The surface this nanobody covers on archaeal 50S ribosomal protein L18e is a helical face with exposed hydrophobic side chains, bordered by polar residues, the N-terminal tail and an arginine-rich loop. The structures and binding outcomes described here are all predictions, with no laboratory measurement behind them.

Target sequence: MEKMKHGPENIQTLKLVTKLNKKKGLWRRVSEILCASRRRRPEMNVGRLARVTKAGDIAVLPGKLLSGGEIGHAVTIGCMGASAAAKKKVEAAKGKVVALAVLFEKHADGKGVRLLK

Starting nanobody: QVQLVESGGGLVQAGGSLRLSCVVSGSIPSPNILGWYRQAPGKQRELVAAIIGRDRLVYVDSVKGRFTISKDNAKKTVYLQMNSLKPEDTADYFCNLEIIGRNGRDVWGQGTQVTVSS

Structure prediction before any mutation:
Amino acid sequence: MEKMKHGPENIQTLKLVTKLNKKKGLWRRVSEILCASRRRRPEMNVGRLARVTKAGDIAVLPGKLLSGGEIGHAVTIGCMGASAAAKKKVEAAKGKVVALAVLFEKHADGKGVRLLK
Amino acid sequence: QVQLVESGGGLVQAGGSLRLSCVVSGSIPSPNILGWYRQAPGKQRELVAAIIGRDRLVYVDSVKGRFTISKDNAKKTVYLQMNSLKPEDTADYFCNLEIIGRNGRDVWGQGTQVTVSS
Repeated sequence: MEKMKHGPENIQTLKLVTKLNKKKGLWRRVSEILCASRRRRPEMNVGRLARVTKAGDIAVLPGKLLSGGEIGHAVTIGCMGASAAAKKKVEAAKGKVVALAVLFEKHADGKGVRLLK
Repeated sequence: QVQLVESGGGLVQAGGSLRLSCVVSGSIPSPNILGWYRQAPGKQRELVAAIIGRDRLVYVDSVKGRFTISKDNAKKTVYLQMNSLKPEDTADYFCNLEIIGRNGRDVWGQGTQVTVSS
């Protein structure tokens, strides 16, 4: 009688969670957030990103970056997804939007990386 | 303290079906990833299917549409329904529990052999 209600998950997400779970500290916490319900993954508008970061910050958002608001300083942010408009706004401010996996590969020890929720 | 015991393997003709079961003993920490892996002789162990957290399903392409992973939380059992079996599905099948937030700790079962004859 009971049916699985949620659609399939990306195998790349599984691989990422497993890699992150082997770390301590920040990346382990990211793995916990990603493993939890997809509906609990954070979503953050660019405007809030601007309010909680400083120029030069490196940040991870274990969820989706949305395009609302504006940002006027450079941030490198790794996320699970970003709207095209959000990506353009961050890049216009001389920042970067990268896949979370890419950010992890560059900053595997988690030093200097801020966890956004 | 967590142990995994697989069952349901065996010999089956191509085109046939098998249902694997994996009973988990002990407390299962949350969040976790429950999965089925397989290993053919001379090959590395590879993912077949997994459940991330509560209900997010992952399948490798070679089994999509033929295999179904599911779980029964009350019985602490994970299933792999394997339909339309092919000789290339022949392997030792292992249940895995990855405990998230515990330093990458995995728990493995001992495996159950599936042999698909032509």

At the start, binder I33, L47, I52 and V58 gather around target L14, while CDR3 hydrogen bonds to target T18, N21 and R28. Each mutant is made from the best design so far, the incumbent, and compared with it.

The first mutant is L57→N/E98→S/N103→W. Binder L57 rests on target M4 and pairs backbones with E9, E98 hydrogen bonds to target T18 and N21, and N103 to target R28. In silico the mutant is about level with the incumbent, which stays. N57 only grazes the target, and S98 and W103 make no lasting contact, suggesting that the original interactions are dispensable.

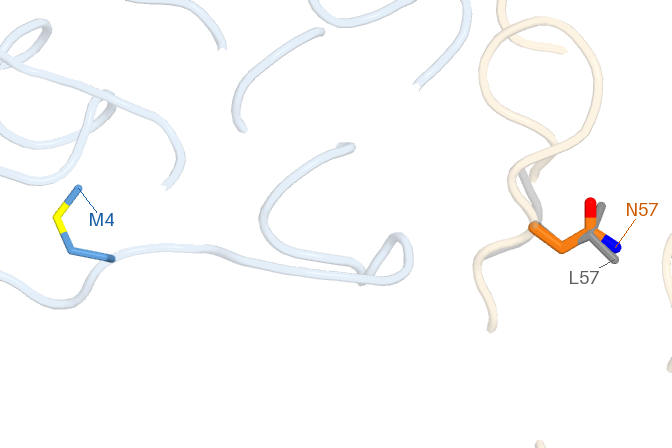
L57→N beside target M4, with the old side chain gray, the new one orange and the target blue. Here and below, any dashes link polar atoms that lie close in one sampled model; the description keeps to bonds found in a majority of the models.

N103→E alone replaces the asparagine that bonds to target R28. It underperforms badly in silico, and no reliable pose emerges. The previous mutant lost the same bond without apparent cost, and glutamate ought to suit a nearby arginine, so the contacts leave this unexplained.

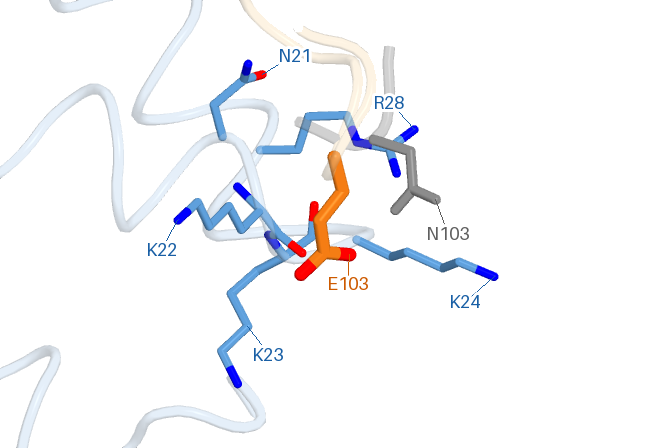
N103→E laid onto the incumbent's pose, near target N21, K24 and R28.

P31→D/L57→F/V58→K alters the binder residues lying on target C35, on M4, and on E9, I11 and L14, respectively. This mutant underperforms by a wide margin in silico and cannot be placed with confidence. Putting charges against hydrophobic surface is a plausible cause, though no edit is isolated.

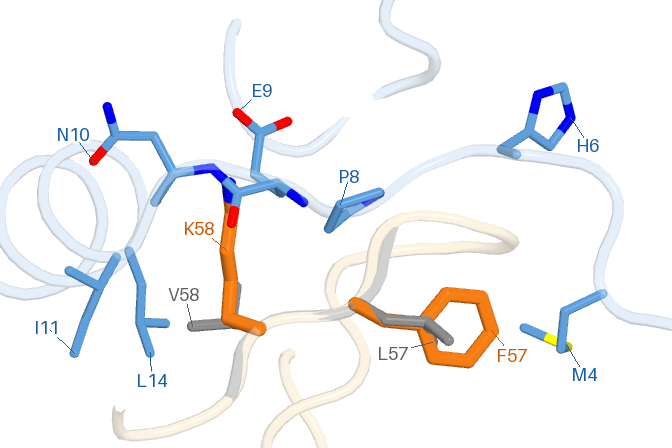
V58→K and L57→F laid onto the incumbent's pose, near target M4, E9, I11 and L14.

In D55→G/L57→K/R102→M, the original D55 bonds to target H6, L57 meets target M4 and E9, and R102 brushes target N21 and R28. The incumbent outperforms it in silico. G55 loses hold, K57 and M102 make only glancing contact, and binder R56 stops packing against target E9. CDR2 probably gives up support without finding a replacement.

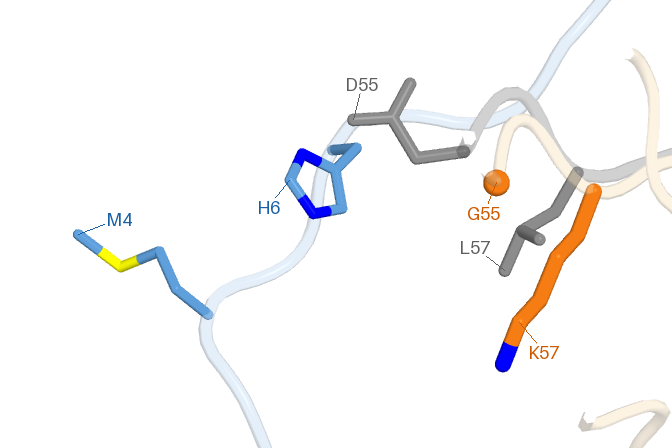
L57→K and D55→G beside target M4 and H6.

I52→M changes a CDR2 residue seated against target E9, L14 and C35. The mutant outperforms in silico and becomes the incumbent. M52 keeps those partners and also reaches target V17, while binder D55 and L57 gain backbone bonds to target G7, although D55 loses its bond to H6. A longer, unbranched side chain seems to fit this hydrophobic patch better.

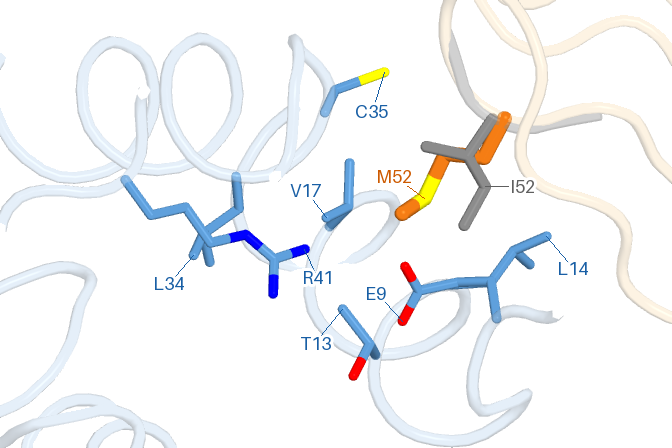
I52→M among target E9, L14, V17 and C35.

Next comes I33→Q/G101→A/R102→K. Binder I33 lies on target L14, the G101 backbone bonds to target N21, and R102 skims target R28 and E32. In silico the combination underperforms heavily. Q33 gains a hydrogen bond to target T18 and the K102 backbone one to R28, but A101 no longer bonds to N21. The loop may need glycine's flexibility, or a polar amide may sit poorly on leucine.

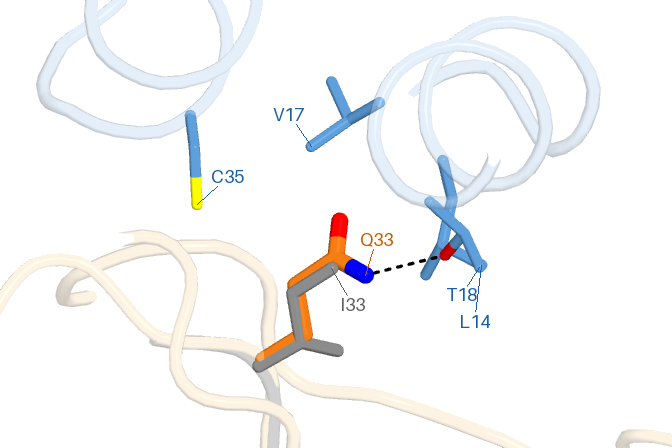
I33→Q near target L14, V17, T18 and C35.

N32→M/R56→V replaces an asparagine that grazes target C35 and an arginine that forms a salt bridge with target E9 and bonds to the backbone of L34, C35 and A36, close to positively charged R38 and R41. The pair underperforms in silico. M32 remains marginal, V56 rests on target N10, and the bonds to target G7 vanish. Despite a new backbone bond from binder G53 to target C35, valine may be too short to replace what arginine supplies.

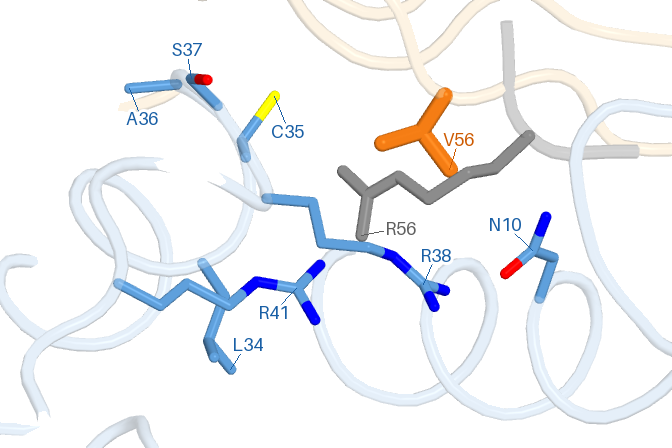
R56→V near target N10, C35, R38 and R41.

I33→M/R56→K/G101→V edits that same arginine, along with the isoleucine on target L14 and the glycine bonded to target N21. The result underperforms severely in silico, leaving no trustworthy pose. Both mutants that replace G101 fare very poorly, which hints at a need for glycine, but both also change I33.

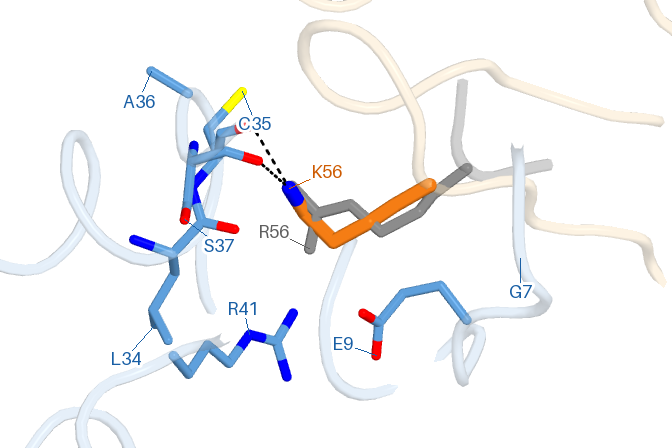
R56→K near target E9, L34, C35 and A36.

In N32→P/G53→P/I99→V, binder N32 and G53 start in light contact with target C35, and the I99 backbone bonds to target N21. The incumbent far outperforms this mutant in silico. V99 keeps the bond and P53 presses on C35, but P32 makes no stable contact, binder P31 leaves C35, and M52 leaves target V17. Proline restricts the backbone and removes its hydrogen bond donor, so the loops may be distorted.

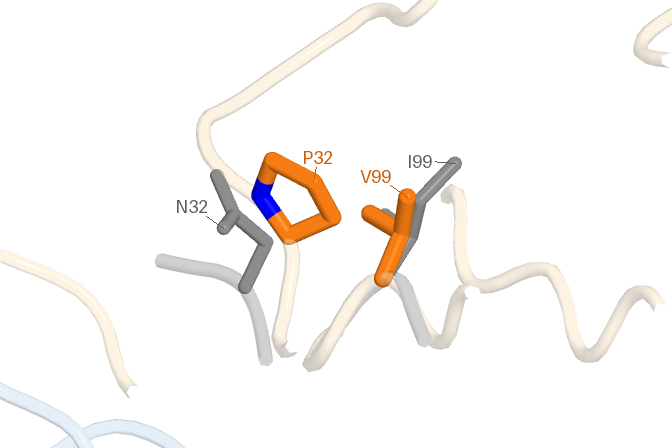
I99→V and N32→P, with no target residue close enough to draw.

R56→M/I100→V removes the arginine's salt bridge and hydrogen bonds, and shortens an isoleucine lying on target V17, N21, S31, E32 and C35. In silico it outperforms the incumbent, and both edits are carried forward. M56 packs against target N10, C35, S37 and R38, V100 loses target E32, and binder P31 and I33 gain target A36 and C35, respectively. Methionine plausibly offers the reach that valine lacks without arginine's repulsion from the basic loop, although its effect is not isolated.

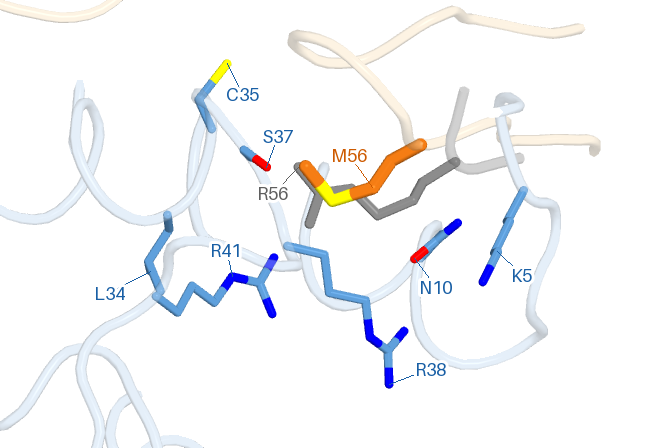
R56→M among target N10, C35, S37 and R38.

D55→M acts on an aspartate that now has different partners: it pairs backbones with target K5, bonds to S37 and the R38 backbone, and forms a salt bridge with R39. The mutant underperforms in silico. M55 keeps the K5 bond and touches target E2, but the links to the basic loop disappear, as does the backbone bond from binder R54 to target A36. A carboxylate appears to secure CDR2 against that loop.

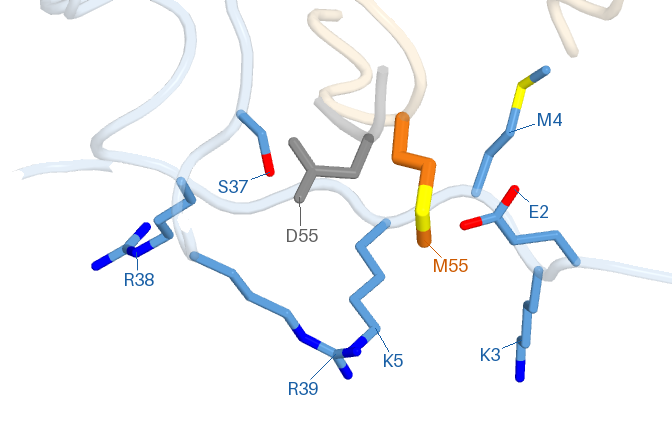
D55→M with target E2, K5, S37, R38 and R39.

R54→Y/D55→T replaces the same aspartate and its neighbor, which pairs backbones with target A36 and sits near positively charged target R40. This mutant also underperforms in silico. Y54 merely brushes target S37, and T55 finds no steady partner. Any relief of repulsion is probably outweighed by the lost bonds.

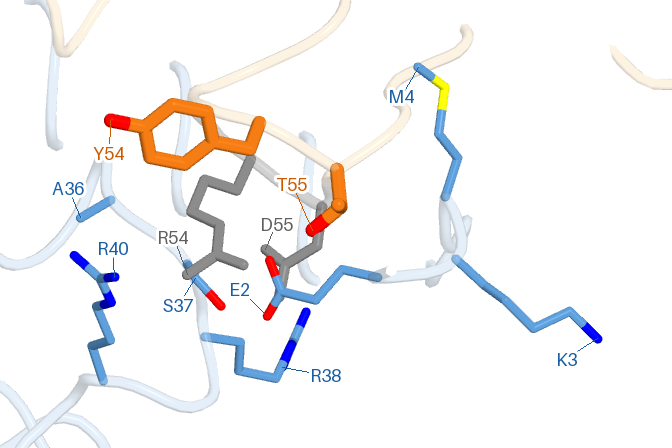
D55→T and R54→Y near target A36, S37, R38 and R40.

In I51→F/E98→R/V100→I, binder I51 starts on target M4, E98 bonds to target T18 and N21, and V100 covers target V17, N21, S31 and C35. The trio outperforms in silico and takes over as incumbent. F51 has no lasting contact, R98 retains only T18, and the restored I100 regains target E32. Fuller packing at position 100 may help, but the contacts do not show which edit is responsible.

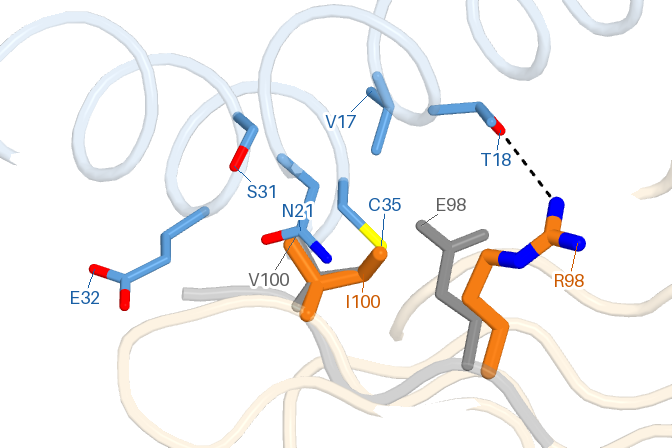
V100→I and E98→R with target V17, T18, N21, E32 and C35.

N32→D/F51→Y changes two peripheral binder residues: N32 grazes target C35, and F51 has no regular target partner. The mutant underperforms sharply in silico and yields no dependable pose. Direct contacts cannot explain this; the residues may instead support the nanobody's own loops.

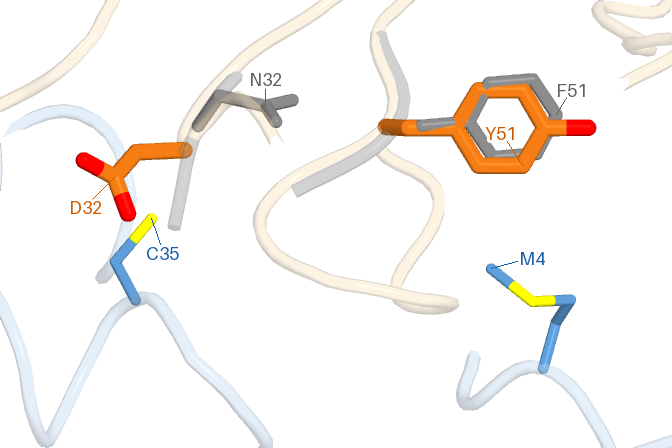
N32→D and F51→Y laid onto the incumbent's pose, with target M4 and C35.

V58→I enlarges a side chain resting on target I11 and L14. The two designs roughly tie in silico, so valine stays. I58 keeps both partners and adds target E9, while binder L57 loses target H6. The site seems to tolerate a slightly larger hydrophobic residue without rewarding it.

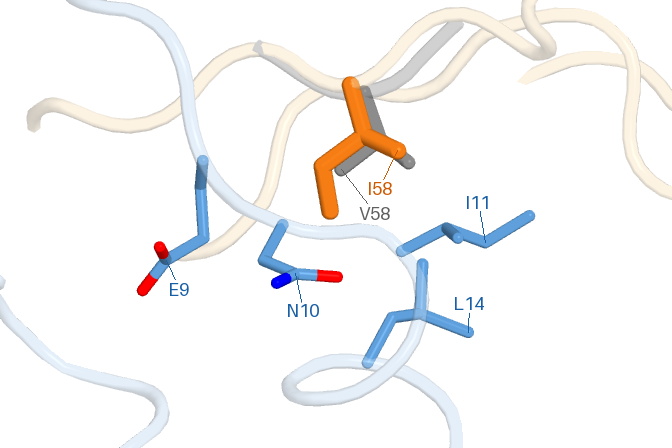
V58→I beside target E9, N10, I11 and L14.

P31→K/D55→V replaces the proline on target E32, C35 and A36 and the aspartate bonded to target S37, R38 and R39. In silico it underperforms by a large margin. K31 retains only E32, V55 shifts to the target's tail at M4, H6 and G7, and binder G53 and R54 lose their backbone bonds to the target. Losing aspartate again seems to release CDR2 from the basic loop, and losing proline may add to the cost.

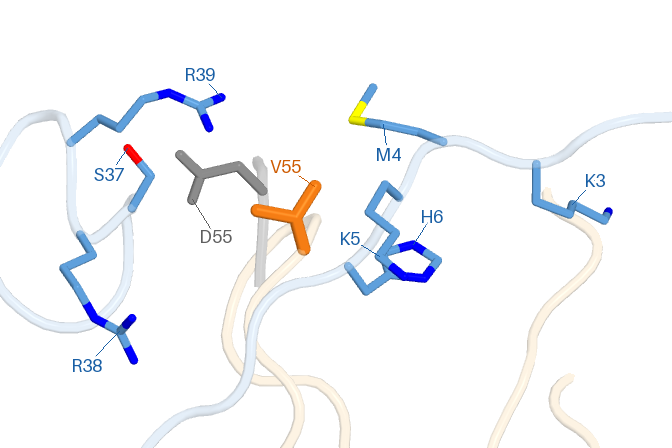
D55→V with target M4, H6, S37, R38 and R39.

The best design overall carries I51→F/I52→M/R56→M/E98→R. It far outperforms the starting nanobody in silico, and its interface is predicted with confidence.

Final nanobody: QVQLVESGGGLVQAGGSLRLSCVVSGSIPSPNILGWYRQAPGKQRELVAAFMGRDMLVYVDSVKGRFTISKDNAKKTVYLQMNSLKPEDTADYFCNLRIIGRNGRDVWGQGTQVTVSS

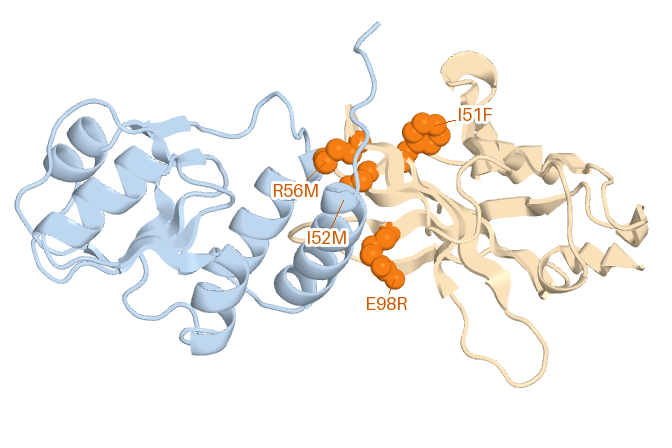
The final complex, with the target pale blue, the binder pale orange and the side chains that differ from the start as orange spheres.

The predictions favor a binder that covers target I11, L14, V17 and C35 with hydrophobic side chains, here P31, I33, L47, M52, V58 and I100. Methionine at 52 is the one improvement traced to a single edit, and position 58 accepts valine or isoleucine. Beside the target's basic loop, they favor a long, neutral side chain at binder position 56 and aspartate at 55, with the backbones of G53 and R54 paired to target C35 and A36. In CDR3, the backbones of I99 and G101 hold target N21, while position 98 appears more permissive.

The clearest things to avoid are removing binder D55 and placing glutamate at 103. Evidence from combined edits also argues, less firmly, against charges at 31 or 58, new prolines in CDR1 or CDR2, and replacing N32, I33 or G101.